# Designing a minibinder against a MORN repeat variant

The target is a MORN repeat variant from Flavobacteriaceae, and its sequence may represent one domain of the protein. The binder has 64 residues.

Target sequence: MKNLILLIVLMQFGKGFSQKEPPIPTIWISPIDIYIKTEAGIKTYYKKRNKKKLNSKYAIFLERTIPTDTPIKDYYEYIVEEGIFKHGYKLGLWKTTYENKLVKTENYNNGLMVGHYRVFNTNGDVLYKTTFGPQGNGKYKDYYYTTGTLKEEGNYENGKKQDEWCRFDEKGDLVETLHYNEGMPKKE

Starting binder: MIVEINGEWHEADLEGLRFILMRLTEAEVRIYEDENSPILYKATVRKEGGRLKSVELERVEEED

This is the structural model for those sequences.
């Protein structure tokens, strides 16, 4: 009955004597509260509740249930994507963490992937790096966070998927090939 | 809600706060439930096998 008392940790806080406007917070949001529109290969992000374009610093959090061989699902994956939105577009550096370990960095110019792109395994090793051109040209590769194996690869041209795109399972087997022209799948 | 954690400001609900705290081992947390009256907590995060088991918040008295 008395063992439920909260423990007190001594902490020292000081408020600054200058009372300026508080810093703009990072806004934490679930993907289920986001609506995405894609036009000409560019994604625009909206908050579902009020249909306003996302603007400011965001952290998008996703919890996934990990399948197990047991009837009890005691394990969850925690994925966080964070960066800045401006006018509903990703801008600047975006980071993805898996279980609090950095697994991806991306750079955006108004929704267009540009500049440095890197993927890491959970040990911090670089699995892939490249530099996208200012018009969103480059070779894309993505990996499974759990195994570090190739998940998807293909080329972007002018920010749109182009030519052959391959998707793999976690064992490394090719499971899908699609052919794109200006972001649209072609029938072969 | 608005929270300040280790000098950083966040806007989150309770689920979002859980994700913030998963990144930490221990944290000082100010929770602003209204604009002017933060409640101070110490957060302790417990993990087993790299997986989150619990987040415990202990209320601490604010000192000026």
């Amino acid at each position: 009955m008395k063992n439920l008392i909260l423990l007190i940790v001594l902490m020292q806080f000081g408020k600054g004597f200058s009372q300026k406007e508080p810093p703009i917070p990072t806004i934490w949001i679930s993907p289920i509260d986001i609506y995405i529109k894609t036009e000409a290969g560019i994604k625009t992000y909206y908050k579902k509740r009020n249909k306003k374009k996302l603007n400011s610093k965001y952290a998008i959090f996703l919890e996934r249930t990990i399948p197990t061989d047991t009837p009890i699902k005691d394990y969850y994956e925690y994925i966080v994507e964070e960066g800045i939105f401006k006018h509903g577009y990703k801008l600047g550096l975006w980071k993805t963490t898996y279980e609090n370990k950095l697994v991806k960095t991306e750079n955006y110019n108004n929704g267009l992937m540009v500049g440095h792109y890197r993927v890491f395994n959970t040990n911090g090793d670089v699995l892939y790096k490249t530099t996208f051109g200012p018009q969103g040209n480059g070779k894309y590769k993505d990996y499974y966070y759990t195994t570090g194996t190739l998940k998807e690869e293909g080329n972007y041209e002018n920010g749109k998927k182009q030519d052959e795109w391959c998707r793999f399972d976690e064992k490394g087997d090719l499971v899908e090939t699609l052919h794109y022209n200006e972001g649209m799948p072609k029938k072969e | 809600m608005i929270v300040e954690i280790n000098g950083e400001w966040h806007e989150a609900d309770l689920e979002g706060l859980r994700f913030i705290l998963m990144r930490l081992t221990e944290a000082e947390v100010r929770i602003y439930e209204d604009e002017n009256s933060p409640i101070l907590y110490k957060a302790t995060v417990r993990k087993e096998g790299g997986r989150l088991k619990s987040v415990e918040l202990e209320r601490v008295e604010e000192e000026d």

The site is a largely aromatic β-sheet surface, where target W28, F61 and Y78 lie among the acidic E63 and E82. The binder's strand 2 pairs with target T26 and W28, its helix 1 lies across the sheet, and its strand 5 reaches target Y75.

All structures here are computed, and every statement about binding is a prediction from the modeled interface, not a measurement. Each variant is compared with the parent, the best design so far.

## Helix 1 and strand 2

The first variant is R18Y+R59K. Binder R18 forms a salt bridge with target E63 and a hydrogen bond with Y78, while R59 has no lasting contact. By the model, binding is about as likely as before, so the parent stays. The binder shifts, Y18 only grazes E63, and K59 makes no stable contact. The salt bridge appears dispensable in this setting.

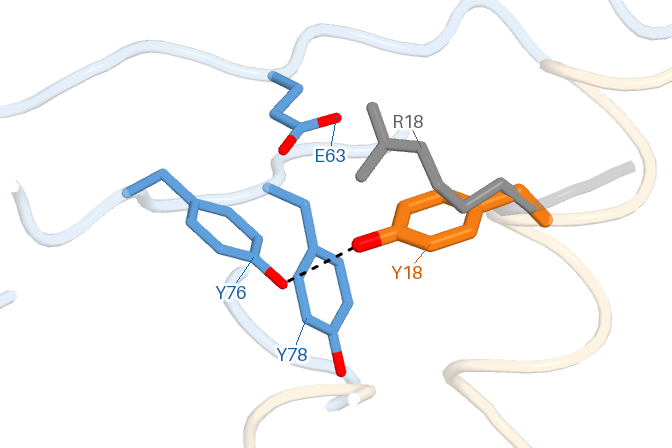
R18Y beside target E63, Y76 and Y78, with the old side chain gray, the new one orange and target residues blue. Only one of the repeated predictions is pictured each time, with dashes for its possible hydrogen bonds; some don't hold up in repeat predictions, and the text doesn't count them.

Next comes E11R+E15I. Binder E11 rests on target P25 and I27 and pairs its backbone with T26 and W28; E15 lies against F61, close to the like-charged E63. This variant is more likely to bind, by the model, and becomes the parent. In a shifted pose, R11 keeps the pairing and the I27 contact, though it sits near positive target K47. I15 still meets F61. Removing an acid beside E63 plausibly helps, but the two changes are not separated.

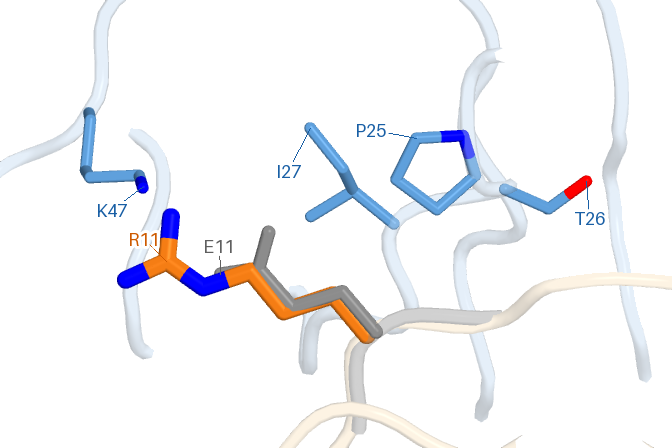
E11R with target P25, T26, I27 and K47.

R23P replaces a binder arginine that touches target W28 and N100 and bridges to E82. The model finds binding less likely, and the change is dropped. No reliable pose emerges. Proline cannot make the salt bridge and may also distort the helix.

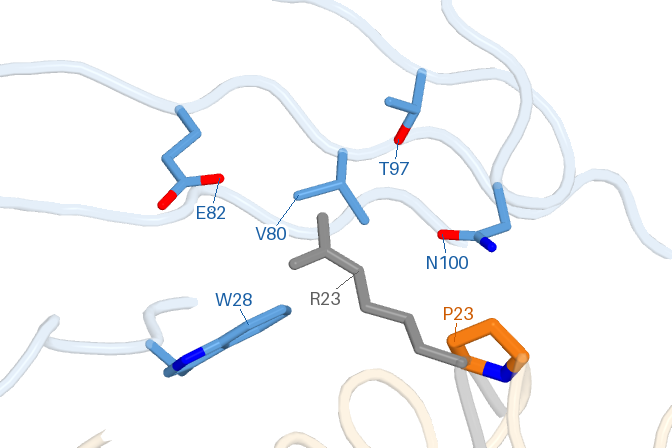
R23P near target W28, E82 and N100.

In H10A+V55I, the binder's H10 starts out lying against target W28 and hydrogen bonding to it, while V55 has no persistent contact. The pair is less likely to bind, by the model, and is set aside. With no trustworthy placement to inspect, the lost histidine contact is only the likelier explanation.

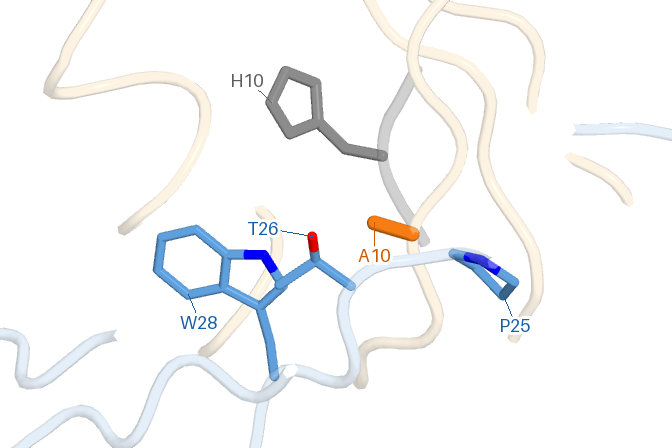
H10A beside target P25, T26 and W28.

## Small residues facing the target

G16D+G50A alters binder glycines that only brush the target, G16 at W28 and F61, and G50 at E99. Predicted binding becomes much less likely, so both glycines stay. The model cannot place this variant with confidence. Aspartate may crowd the aromatic rings, or alanine may strain a loop that relies on glycine's flexibility.

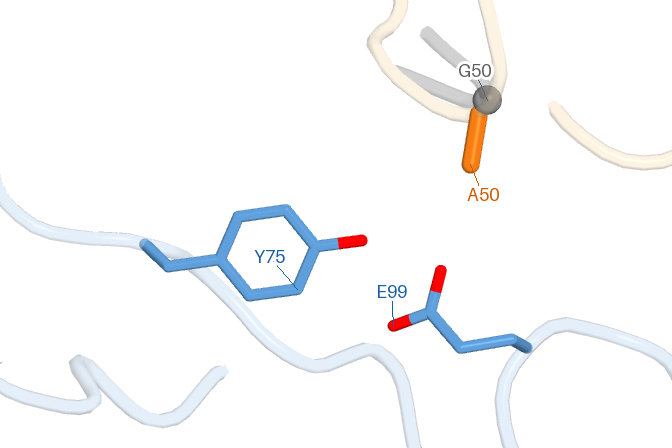
G50A near target Y75 and E99, with the variant laid onto the earlier design's pose.

R11Q+A12L changes the paired strand, where binder R11 touches target I27 and A12 sits against W28. By the model, this variant is far less likely to bind and is discarded. It has no dependable pose; leucine may be too large for the space beside W28.

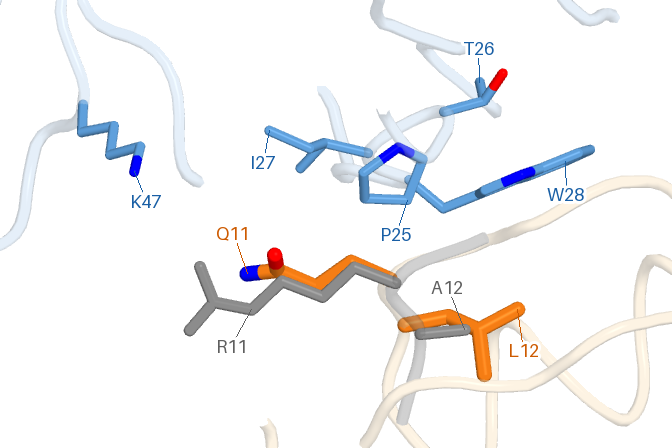
R11Q+A12L with target T26, I27, W28 and K47.

R11H+A12R replaces the same binder residues, again at target I27 and W28. The modeled chance of binding falls sharply, and the parent stands. The pose is again uncertain. Both variants enlarge A12, suggesting that strand pairing needs a small residue here, although both also remove R11.

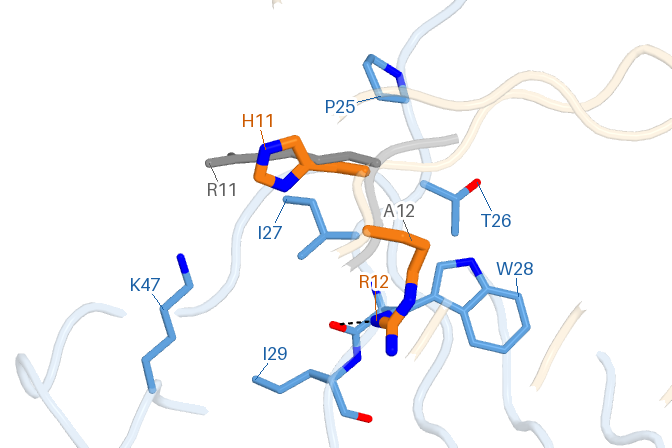
R11H+A12R with target T26, I27, W28 and K47.

## The helix over the aromatic patch

R11Q+F19S involves binder R11, on target I27, and F19, which spreads over W28, F61, L62, E63, Y78 and V80. The model rates it less likely to bind, and it is not kept. No clear pose results. A small polar serine would probably cover this largely hydrophobic patch poorly, though R11Q may contribute.

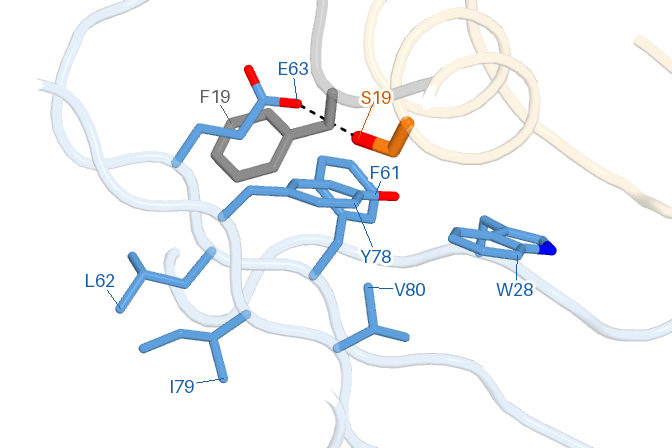
F19S among target W28, F61, E63, Y78 and V80.

F19V+L52V changes that same phenylalanine along with binder L52, which just skims target Y78. This variant is much more likely to bind, by the model, and becomes the parent. V19 retains W28, F61, E63 and Y78, while V52 lies against Y76 and Y78 and forms a backbone hydrogen bond with Y76. Binder I15 and M22 now reach E63, and R18 trades Y78 for Y76. The smaller hydrophobic side chains may together let the helix and strand 5 settle more snugly.

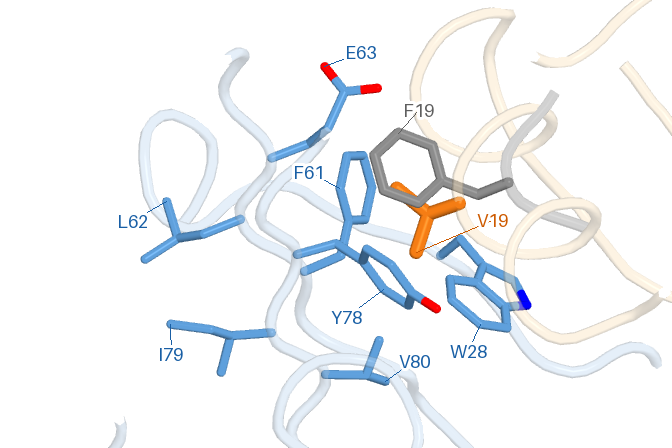
F19V among target W28, F61, E63 and Y78.

In the parent facing R23K+R51Q, binder R23 touches target W28, bridges to E82 and hydrogen bonds with N100; R51 rests on Y75 and bridges to E99. Binding is far less likely in the model, so both arginines remain. K23 hydrogen bonds with T97 and N100 but misses E82, and Q51 loses its hold on the target. The backbone bond from V52 to Y76 also disappears. The salt bridges may help seat the whole binder.

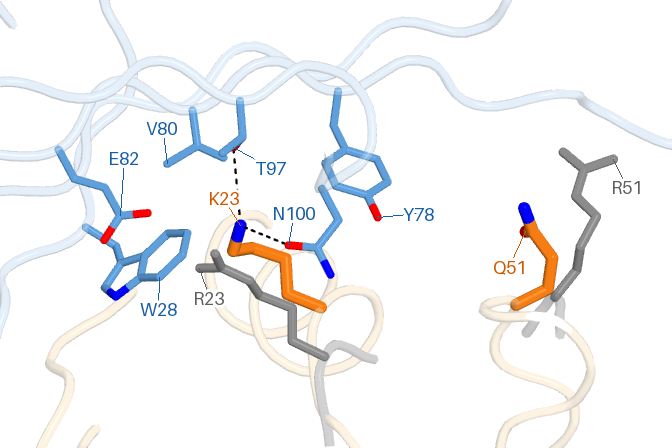
R23K+R51Q with target W28, E82, T97 and N100, the old binder laid onto the new pose.

R11E+V19F restores starting residues in place of binder R11, on target P25 and I27, and V19, on the aromatic patch. By the model, the variant is much less likely to bind and is rejected. E11 keeps the same contacts and F19 adds L62, but the pose moves: I15 and M22 leave E63, and R18 leaves Y76. Phenylalanine may prop the helix away, though the charge reversal could also matter. V52 is still present, so it seems insufficient by itself.

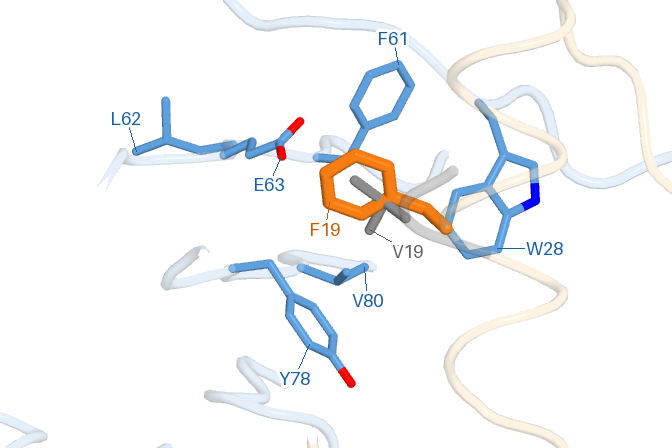
V19F among target W28, F61, L62, E63 and Y78.

V19A+I20L changes binder V19, which contacts target W28, F61, E63 and Y78, and I20, which contacts W28. The predicted likelihood of binding drops steeply, and the parent is retained. L20 still meets W28, but A19 reaches only W28 and F61. As the binder shifts, R23 loses a hydrogen bond to N100. Alanine may underfill a space that suits valine, with leucine's role unresolved.

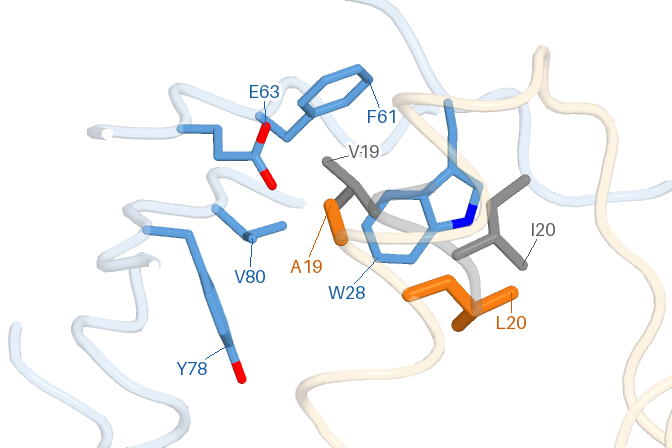
V19A+I20L with target W28, F61, E63 and Y78.

## Around the rim of the site

H10R+R18N removes binder H10 from target W28, and R18 from E63 and Y76. The model judges binding far less likely, and neither change is kept. It finds no convincing pose. Since the earlier variant lacking R18 held level and both variants lacking H10 decline, the histidine is the stronger suspect.

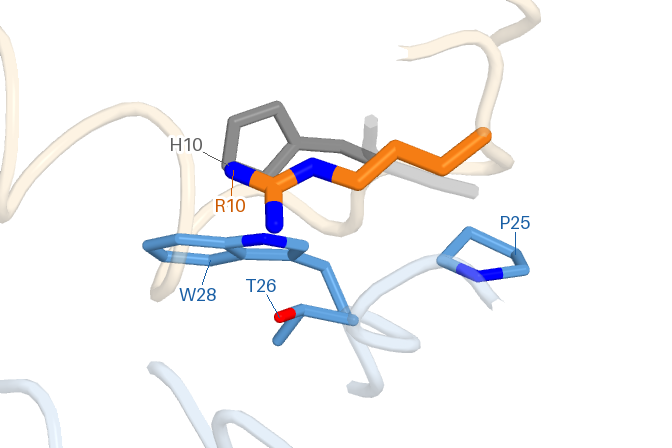
H10R near target P25, T26 and W28, with the variant laid onto the earlier design's pose.

K53F replaces a binder lysine lying along target D74 and Y75. The variant is about as likely to bind, by the model, and the parent stays. F53 touches K73 and Y75, while binder M22 loses E63. This edge seems to accept either a lysine's long chain or a ring.

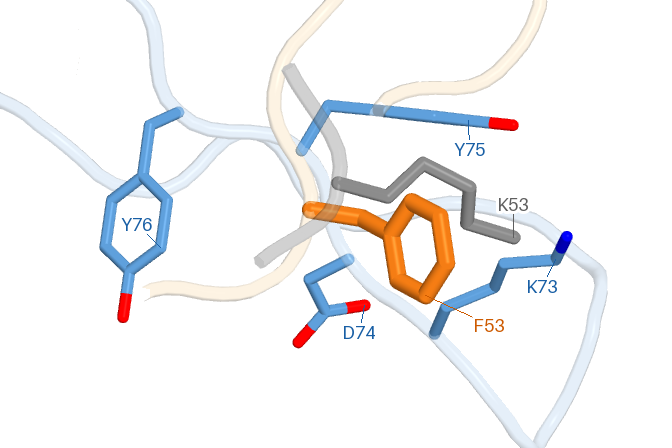
K53F beside target K73, D74, Y75 and Y76.

I2W+I20Y changes binder I2, which scarcely reaches target P25, and I20, which rests on W28. Modeled binding is much less likely, so the pair is dropped. W2 gathers target L10, F13, F17 and P25, and Y20 still touches W28, while binder I15 loses E63. The contacts do not readily explain the decline, and added hydrophobic contact is evidently no guarantee of a better prediction.

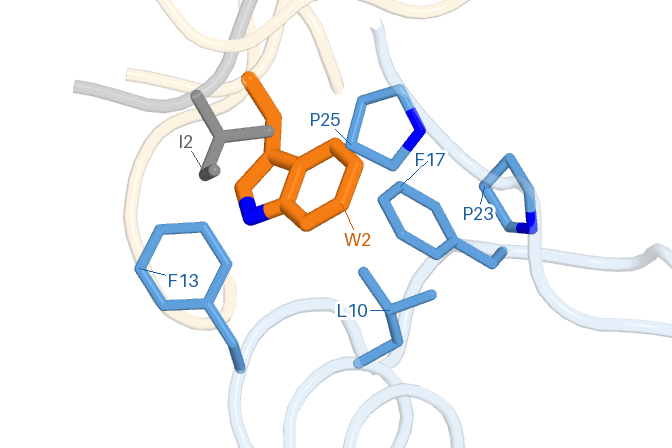
I2W with target L10, F13, F17, P23 and P25.

R23H acts alone on the binder arginine that links target W28, E82 and N100. By the model, it is far less likely to bind and is not carried forward. H23 touches only N100. The binder shifts, V19 leaves W28, and V52 loses its backbone bond to Y76. Histidine probably lacks the reach and dependable positive charge this position needs.

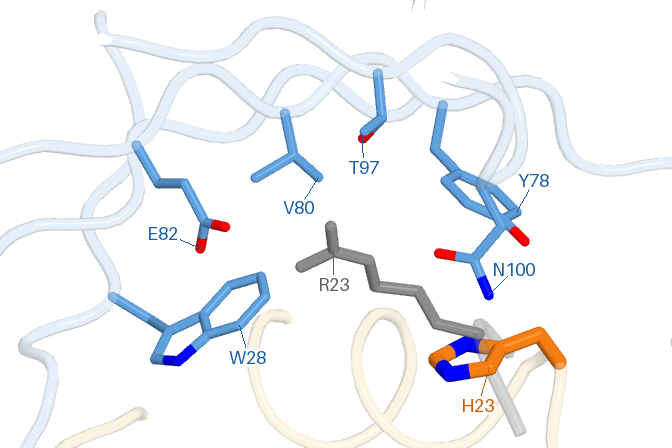
R23H near target W28, E82, T97 and N100.

T25D changes a binder loop residue with no regular target contact. This variant is more likely to bind, by the model, and becomes the parent. D25 makes no regular contact either, so the contacts leave the gain unexplained.

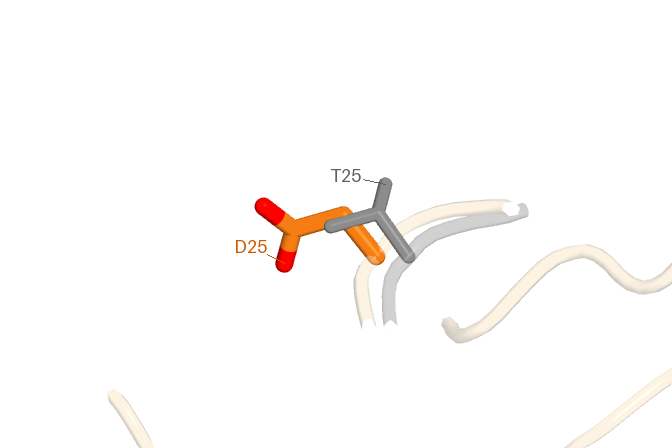
T25D, with no target residue close enough to be drawn.

## What this target wants from a binder

The best design carries E11R+E15I+F19V+T25D+L52V. By the model, it is far more likely to bind than the starting design, and its predicted interface is confident.

Final binder: MIVEINGEWHRADLIGLRVILMRLDEAEVRIYEDENSPILYKATVRKEGGRVKSVELERVEEED

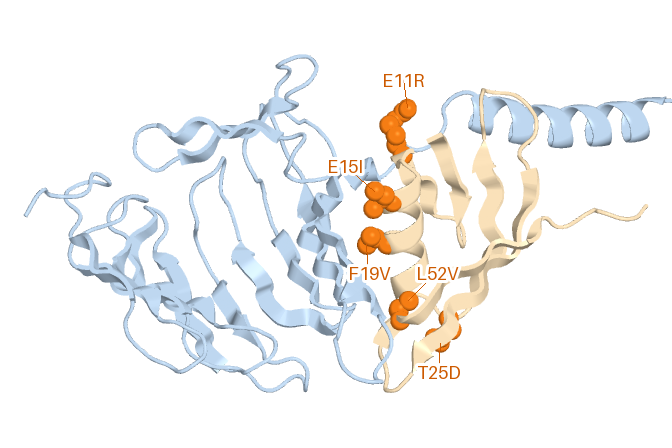
The final complex, with the target pale blue, the binder pale orange and side chains that differ from the start as orange spheres.

The predictions favor a binder strand paired with target T26 and W28, with W9 on target P23 and P25, histidine at 10, and a small residue at 12. Arginine at 11 belongs to the favored combination, though it is never tested alone.

On the helix, they favor moderate hydrophobic side chains over target W28, F61 and Y78: isoleucine at 15 and 20 and valine at 19, with M22 alongside. Valine at 52 accompanies a further backbone link, to target Y76. These preferences come from paired changes. The clearest individual case is arginine at 23, reaching target E82 and N100, while R51 supplies a salt bridge to E99. Aspartate at 25 is favored without a visible contact, and position 53 appears more tolerant.

The predictions argue against replacing H10 or R23, enlarging A12, or altering G16 and G50 together. They also disfavor the tested combinations that make position 19 very small or bulky, or that put large rings at 2 and 20.